A binder for this site on the copper chaperone PCu(A)C, from unclassified Candidatus Rokubacteria, must cover strands where small aliphatic side chains lie among lysines, glutamates and other polar groups, bordered by loops bearing prolines and aromatic rings. The problem is to bury nonpolar surface without stranding the polar groups. All structures and outcomes here come from computational prediction and scoring of the interface, not from measurement.

Target sequence: MTSAILRHKWMLVALAVFAAGSLPWPQLAWAPTAVEYIFDPVGLATGQTARVAVHNSTGEDALVVIAIKDAITGAILLKTEATIVGPGKGTTVDLPAVQLPAVQLPAVQRTEIIAILNVSSFSGAAINFRKLPFAISLQVVDDETGKTTAVGHCCGASIEPGPH

Starting binder, a 67-residue minibinder: MNAKEVLDMLGAFINDARNGKKIDKDKAREAVKIARKYLEDNKDSDDLFADFFIYYDIYVLEGFIAQ

Co-folded model of the target and the binder:
């Protein structure tokens, strides 16, 4: 939290010149806010694909970044570039188990995974979007049938203000 | 260059543009290229918030460049 804190303190000093000094820092520094969703672990085995889905219900464009990690080692298994998801639209990201070194072992071998989803809208309304959430899911699907075999529950969301 | 330095670099252009100050678009385009290279060079990093805000800043700055 180094560069964001330093820059926000600098901006707060500038805003204090204009105001009575009663305005809180987040309201004075109109910075983007990321919401991070971390899903519960699920097992991913041979013949399966992990699918992360997000639907943007905010009414405006949203920036979405998705990562999937090995829940045990913390290794990044998949990390997307940013995607712009329009209002009322969605996106999915797939991680086929065949792409993982651990799943190339015998069929009983599985990898415990977590999905992490970072989202924000591009207006300052991202701070105030608690009525227009993202609909999100982590599923494990059978490659042959397309049936969902497991669901990773999303257990928590955190909010991180940006550096600007 | 580390993530903080990339964010500070992008933020300087963005803050100037937001304050109505004319930005040097050629230097801003170079900053975007440096930031994209940082993301490529650090694709295995687990600092997901840094990645997110670098992408966010790239998108915003590209918008100002296009104006």
């Amino acid at each position: 939290m180094t560069s964001a804190i330093l820059r926000h303190k600098w901006m707060l000093v500038a805003l204090a010149v204009f105001a009575a000094g009663s305005l809180p820092w987040p309201q004075l520094a109109w910075a983007p806010t990321a919401v991070e969703y971390i899903f519960d672990p699920v097992g991913l085995a041979t013949g399966q694909t992990a699918r992360v889905a997000v639907h943007n219900s905010t009414g405006e464009d949203a920036l979405v970044v998705i990562a999937i990690k090995d829940a045990i080692t913390g290794a990044i298994l998949l990390k997307t570039e940013a995607t712009i998801v329009g209002p009322g639209k969605g996106t999915t990201v797939d991680l086929p188990a065949v792409q993982l070194p651990a799943v190339q072992l015998p069929a009983v071998q599985r990898t415990e995974i977590i999905a992490i989803l970072n989202v924000s809208s591009f207006s300052g309304a991202a701070i105030n979007f608690r009525k227009l959430p993202f609909a999100i899911s982590l599923q494990v699907v059978d490659d042959e049938t397309g049936k969902t075999t497991a669901v990773g529950h999303c257990c928590g969301a955190s909010i991180e203000p940006g550096p600007h | 260059m580390n993530a903080k330095e990339v964010l500070d670099m992008l933020g300087a252009f963005i803050n100037d543009a937001r304050n109505g100050k004319k930005i040097d678009k050629d230097k801003a385009r170079e900053a975007v290229k440096i930031a994209r290279k940082y993301l490529e060079d650090n694709k295995d990093s687990d600092d997901l918030f840094a990645d997110f805000f670098i992408y966010y800043d790239i998108y915003v700055l590209e918008g100002f460049i296009a104006q």

The binder meets the target mainly through helix 3 and the loop before it. Each variant makes one swap in the incumbent, the best design so far. Swapped residues are the binder's, and the partners they touch are the target's.

The first variant changes Asn15 to Lys in helix 1, where the asparagine grazes His164. Predicted affinity is essentially unchanged, and the starting design remains the incumbent. The pose shifts and the lysine finds no lasting partner, suggesting that the original contact contributes little.

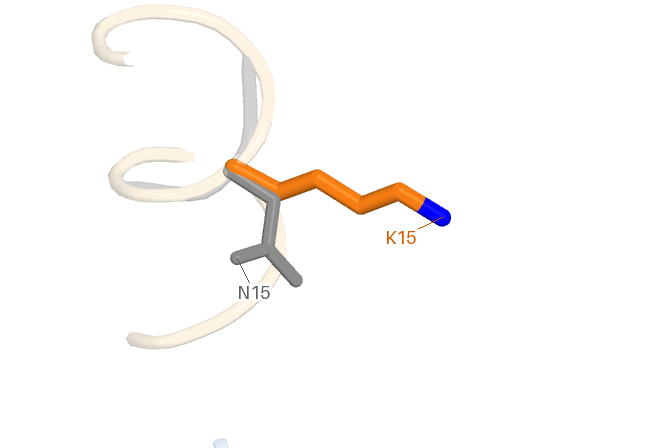
Asn15 to Lys, with the old binder overlaid on the new pose, the old side chain gray and the new one orange; target residues, blue in close-ups, are too distant to appear. Here and below, any dashes link polar atoms that lie close in one sampled model; the text counts only contacts that most of the models share.

Val60 to Thr alters a helix 3 residue with no consistent target contact. Computed binding holds level, and the swap is not kept. Threonine is similar in size and likewise stays clear of the target.

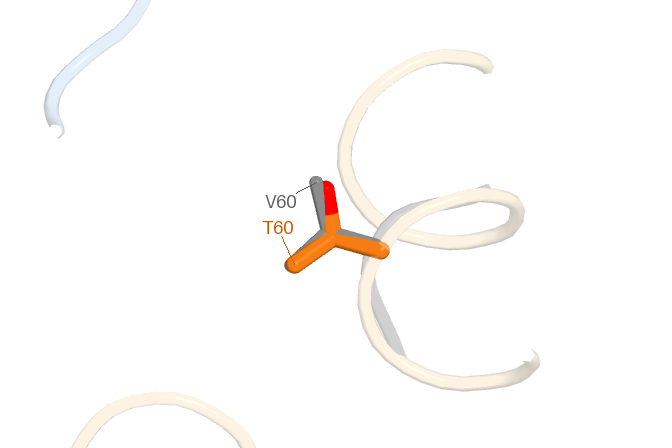
Val60 to Thr, with no target residue near enough to draw.

Phe53 to Tyr adds a hydroxyl to a helix 3 ring that rests against Pro32, Ala34 and the stretch from Glu160 to Pro163. This variant is a poorer predicted binder and is dropped. In a shifted pose, the tyrosine hydrogen-bonds to the backbone of Pro32, Ala34, Glu160 and Gly162 but no longer packs against Glu160 or Pro161. The new bonds may not repay the cost of burying the hydroxyl and moving the binder.

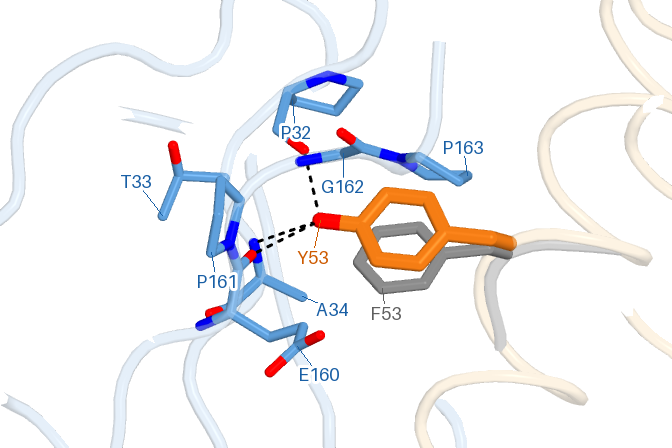
Phe53 to Tyr, beside target Pro32, Ala34 and Glu160 to Pro163.

Further along helix 3, Tyr59 to Arg replaces a ring lying against Ile84 and Phe122. Predicted affinity decreases sharply, so tyrosine stays. Arginine reaches the same two residues, but a flexible, charged chain probably suits this hydrophobic patch much less well.

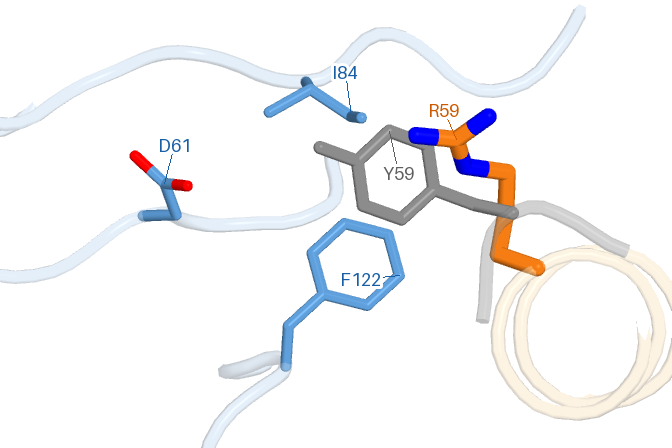
Tyr59 to Arg, near target Ile84 and Phe122.

Arg18 to Gln changes a helix 1 residue that brushes Trp30 and His164. The variant performs about as well in silico and is not adopted. Glutamine packs against Trp30 while binder Leu7 loses its backbone hydrogen bond to His164, changes that may offset each other.

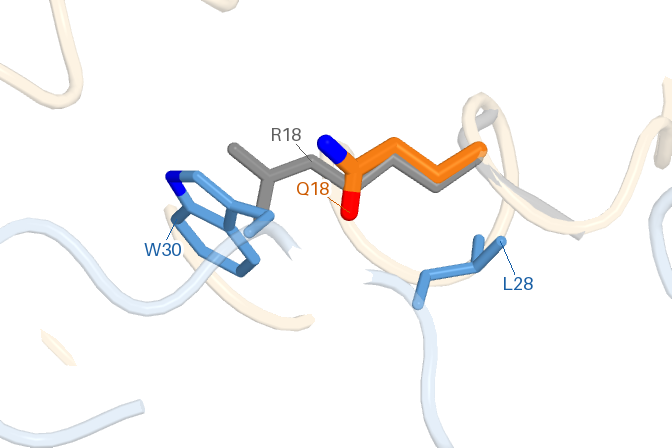
Arg18 to Gln, with the old binder overlaid on the new pose, near target Leu28 and Trp30.

Lys4 to Arg exchanges one positive charge for another at a helix 1 position with no stable partner. Predicted affinity hardly moves, and lysine is retained. Arginine also fails to engage the target.

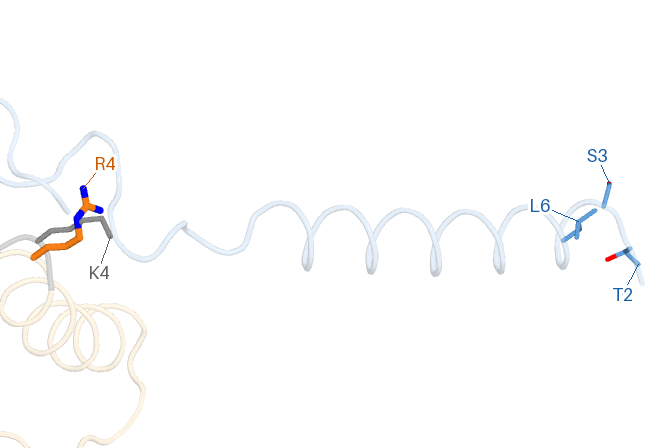
Lys4 to Arg, near target Thr2, Ser3 and Leu6.

Asp57 to Asn neutralizes a helix 3 side chain that hydrogen-bonds to His164. Computed binding goes down steeply, and the incumbent stands. Asparagine only skims Trp30, the pose moves, and backbone hydrogen bonds are lost between binder Leu7 and His164 and between binder Asn42 and Lys79. The carboxylate seems to help hold the starting pose, and the amide keeps its bulk without its bond.

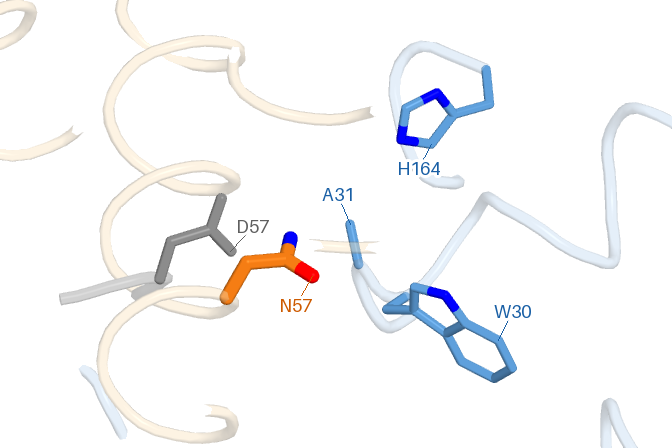
Asp57 to Asn, with target Trp30, Ala31 and His164.

In helix 1, Leu7 to Ile reshapes a residue that packs against Pro163 and makes a backbone hydrogen bond with His164. The variant underperforms in silico and is set aside. Isoleucine still meets Pro163, but the hydrogen bond goes, as does the contact of binder Phe53 with Pro161. Branching nearer the backbone may disturb the fit against the target's C-terminus.

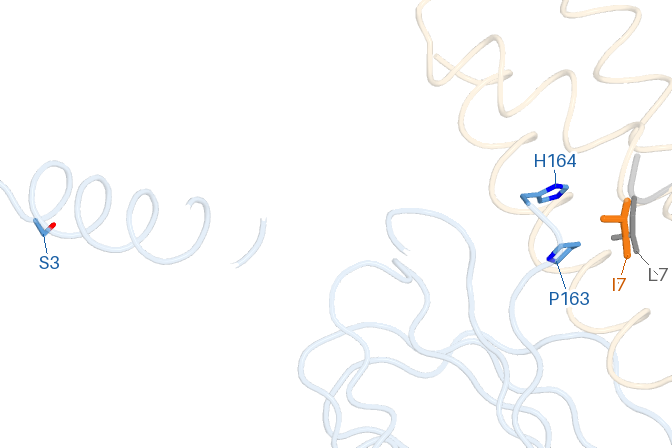
Leu7 to Ile, with target Pro163 and His164.

Tyr56 to Arg replaces a helix 3 ring set among Pro32, Leu63 and Phe122. This swap is expected to reduce affinity greatly and is rejected. Arginine keeps Pro32 and Leu63 but loses Phe122, and it probably pays for bringing a charge into nonpolar surroundings.

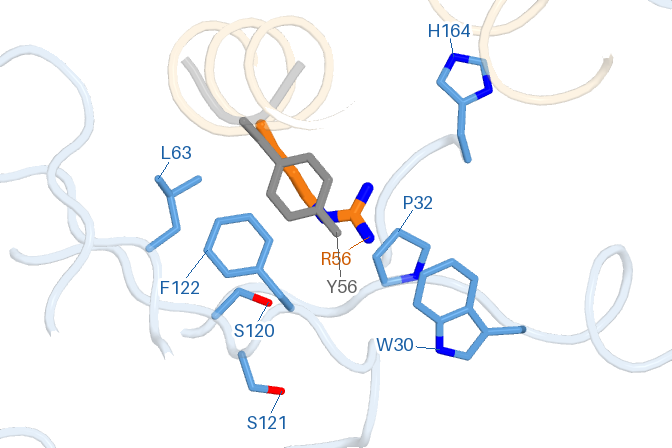
Tyr56 to Arg, among target Pro32, Leu63 and Phe122.

Asp57 to Gly removes the side chain that hydrogen-bonds to His164. Predicted affinity increases, and this variant becomes the incumbent. The binder settles into a different pose, with its Leu7 against Leu28 and Trp30 and its Ile14 against Trp30, while the His164 bonds and the contact of its Phe53 with Pro32 disappear. Glycine itself only grazes Trp30. Unlike asparagine, it may leave enough room for new hydrophobic packing to outweigh the lost bonds.

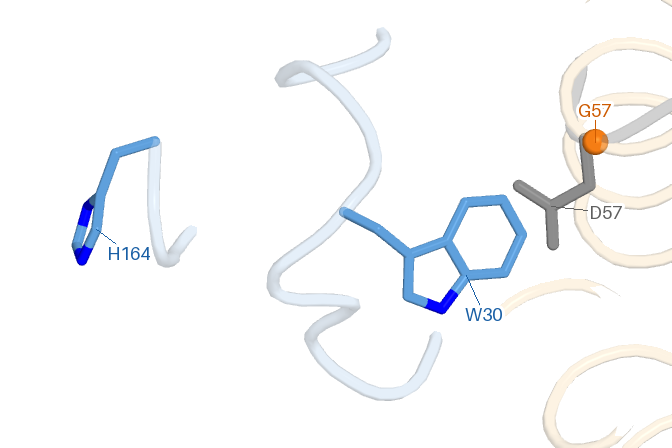
Asp57 to Gly, with target Trp30 and His164.

Gly57 to Ser puts a small side chain at that glancing contact with Trp30. The result is a much poorer predicted binder, so glycine is carried forward. Serine also touches Trp30 only lightly, but the tryptophan loses its packing with binder Leu7 and its backbone bond to binder Arg18, gaining other contacts with binder Asn15 and Arg18. Even a small side chain appears to upset this arrangement.

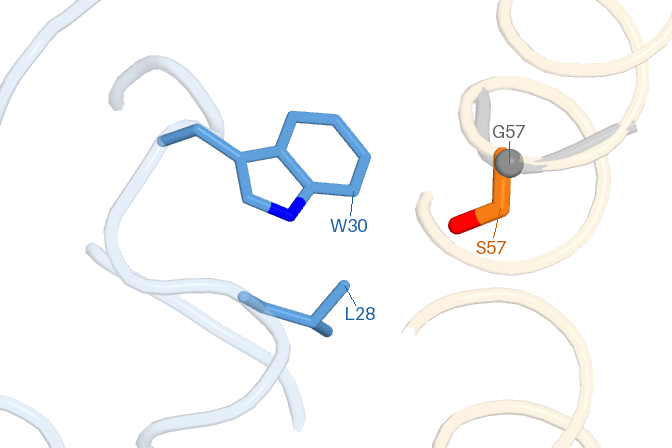
Gly57 to Ser, with the old binder overlaid on the new pose, near target Leu28 and Trp30.

Phe53 to Lys replaces a ring that now contacts Leu28, Ala31 and Ala34. Computed binding stays about the same, and phenylalanine remains. Lysine forms a salt bridge with Glu160 and lies against Pro163. Pairing with the glutamate may compensate for lost hydrophobic contact, an option that tyrosine lacks.

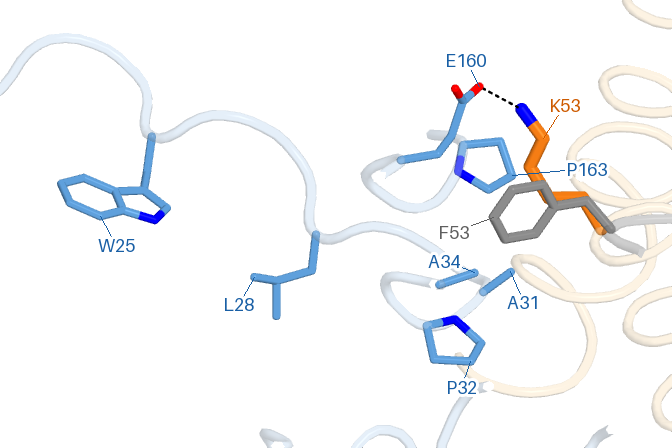
Phe53 to Lys, with target Leu28, Ala31, Ala34, Glu160 and Pro163.

Ile14 to Val shortens a helix 1 side chain that rests on Trp30. The variant outperforms the incumbent in silico and takes its place. Valine has only a marginal contact with Trp30, binder Tyr56 gains a hydrogen bond to the Phe122 backbone, and binder Leu7 and Phe53 leave Leu28. The smaller residue may let the interface settle, though the contacts offer no clear explanation.

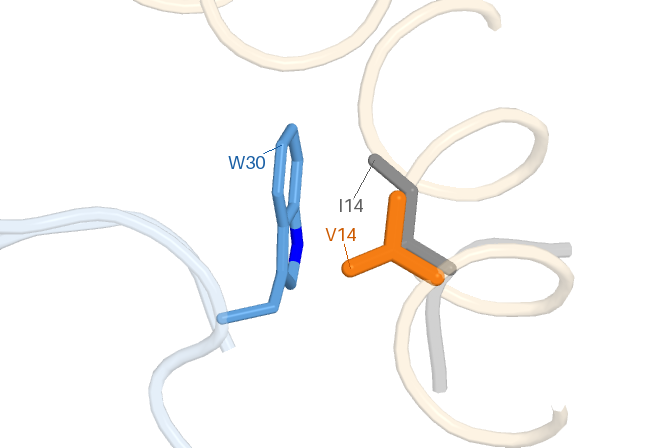
Ile14 to Val, beside target Trp30.

Phe52 to Lys changes a central helix 3 residue that covers Ala34, Leu63, Val65 and Asn118 to Ser120. Computed binding goes up, making this the new incumbent. Lysine still packs against Leu63, Val65, Asn118 and Ser120, and adds a hydrogen bond to Ser120. Its methylenes probably serve the nonpolar half of this patch and its amine the polar half. Elsewhere, binder Leu10, Asp46 and Leu48 gain contacts with Trp30, Lys69 and Val65, respectively, while binder Tyr56 loses its new hydrogen bond.

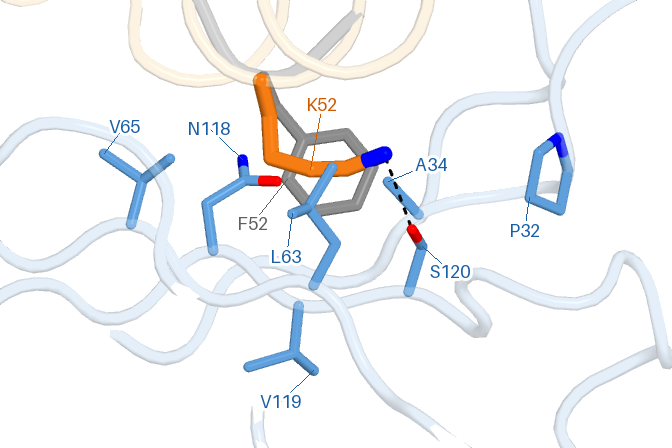
Phe52 to Lys, over target Leu63, Val65, Asn118 and Ser120.

One helical turn away, Tyr55 to Lys replaces a ring lying on Glu81 and Ala82. Predicted affinity decreases heavily, and the swap is discarded. The variant yields no reliable pose, so its contacts cannot be read. The ring's flat surface may matter more than a possible charge pair with Glu81.

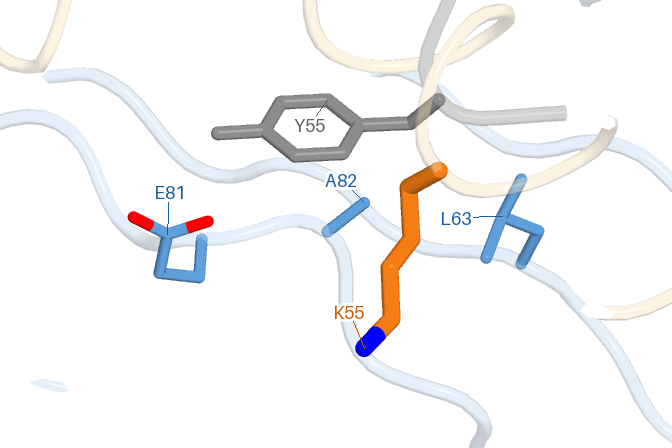
Tyr55 to Lys, with target Leu63, Glu81 and Ala82.

Asn15 to Met lengthens a residue that now lightly touches Trp30. The variant underperforms by a wide margin in silico, and asparagine stays. Methionine packs against Trp30, but binder Leu10 loses that partner, and binder Tyr59 loses Leu63 and its bond to the Ala82 backbone. Since lysine, which stayed off the target, was tolerated earlier, the harm may come from competing for Trp30 rather than from size alone.

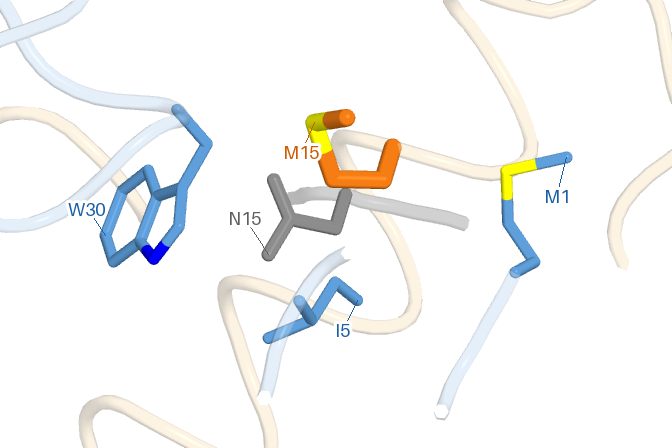
Asn15 to Met, near target Met1, Ile5 and Trp30.

Leu48 to Ala trims a helix 3 side chain seated among Val65, Ala67, Lys79, Ile116 and Asn118. Computed binding falls a long way, so leucine is kept. The complex cannot be modelled with confidence, but a methyl group is probably too small to fill this largely hydrophobic hollow.

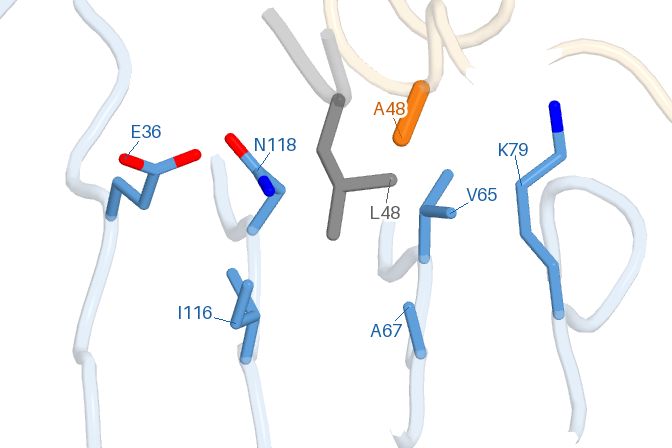
Leu48 to Ala, with target Val65, Ala67, Lys79, Ile116 and Asn118.

In helix 2, Asn42 to Leu alters a residue whose backbone hydrogen-bonds to Lys79. The swap is expected to reduce affinity substantially and is not retained. That bond survives, but binder Lys43 loses its own bond to Lys79, and binder Lys52 and Phe53 no longer pack against Ser120 and Ala31, respectively. Asparagine may help shape the turn that presents these backbone groups.

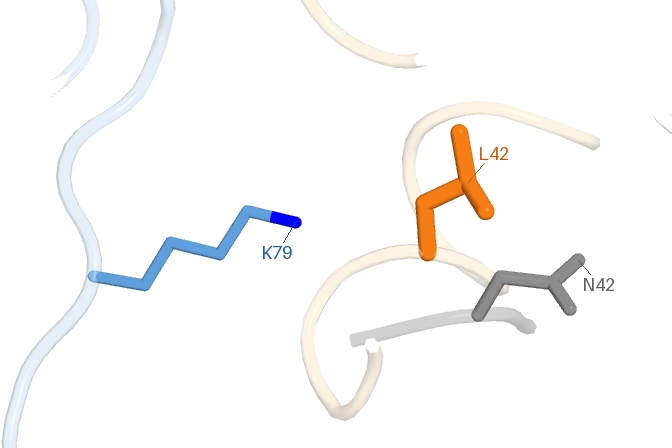
Asn42 to Leu, beside target Lys79.

Tyr56 to Leu puts an aliphatic side chain where the ring now contacts Trp30, Ala31, Pro32, Leu63 and Phe122. This is a far poorer predicted binder, and the incumbent is unchanged. The pose shifts, leucine touches only Trp10 and Phe122, and binder Arg18 loses its bond to the Trp30 backbone. Together with the arginine result, this suggests that the pocket needs a broad ring, with hydrophobicity alone being insufficient.

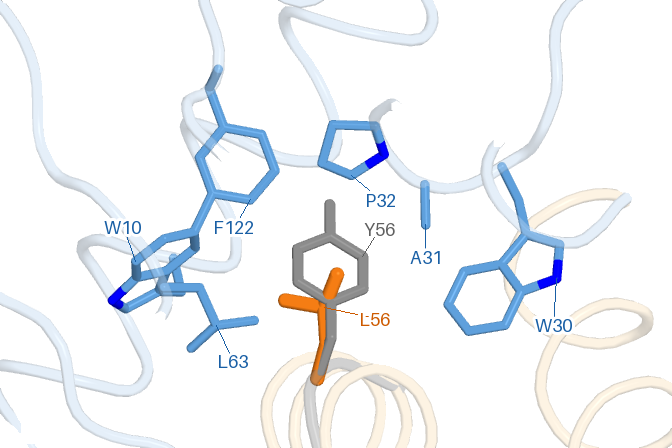
Tyr56 to Leu, with the old binder overlaid on the new pose, near target Trp10, Trp30, Pro32, Leu63 and Phe122.

The best design overall carries Asp57 to Gly, Ile14 to Val and Phe52 to Lys. Its predicted affinity is far above that of the starting design, and its interface is modelled with confidence.

Final binder: MNAKEVLDMLGAFVNDARNGKKIDKDKAREAVKIARKYLEDNKDSDDLFADKFIYYGIYVLEGFIAQ

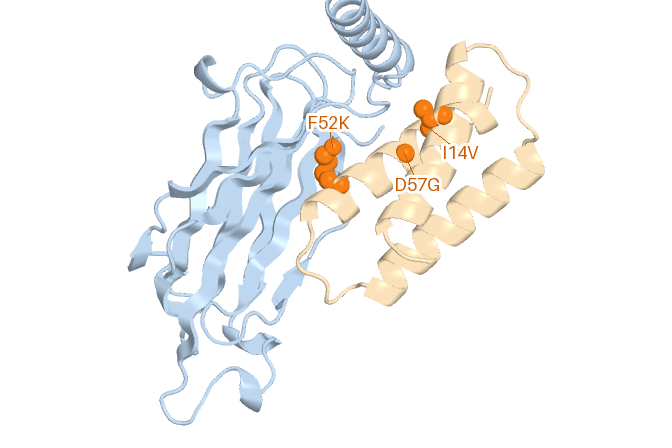
The final complex, with the target pale blue, the binder pale orange and the side chains that differ from the start as orange spheres.

For this target, the predictions favor an interface carried by helix 3: a leucine-sized hydrophobe at binder position 48, tyrosine at 55 against target Glu81 and Ala82, and tyrosines at 56 and 59 against target Leu63 and Phe122. Position 52 prefers lysine, which can both pack on the strands and bond to target Ser120. Position 53 accepts phenylalanine or a lysine paired with target Glu160. Binder Phe49 also covers the strands, and binder Asp46 and Asp51 form salt bridges with target Lys69 and Lys79, though none of these three is varied. Asn42 is best retained, ahead of a loop whose backbone also bonds to target Lys79.

Around target Trp30, the predictions favor glycine at binder position 57 and valine at 14, with leucine kept at 7. They disfavor asparagine or serine at 57, methionine at 15, tyrosine at 53, shrinking Leu48, and exchanging the interface tyrosines for charged chains or, at 56, for leucine.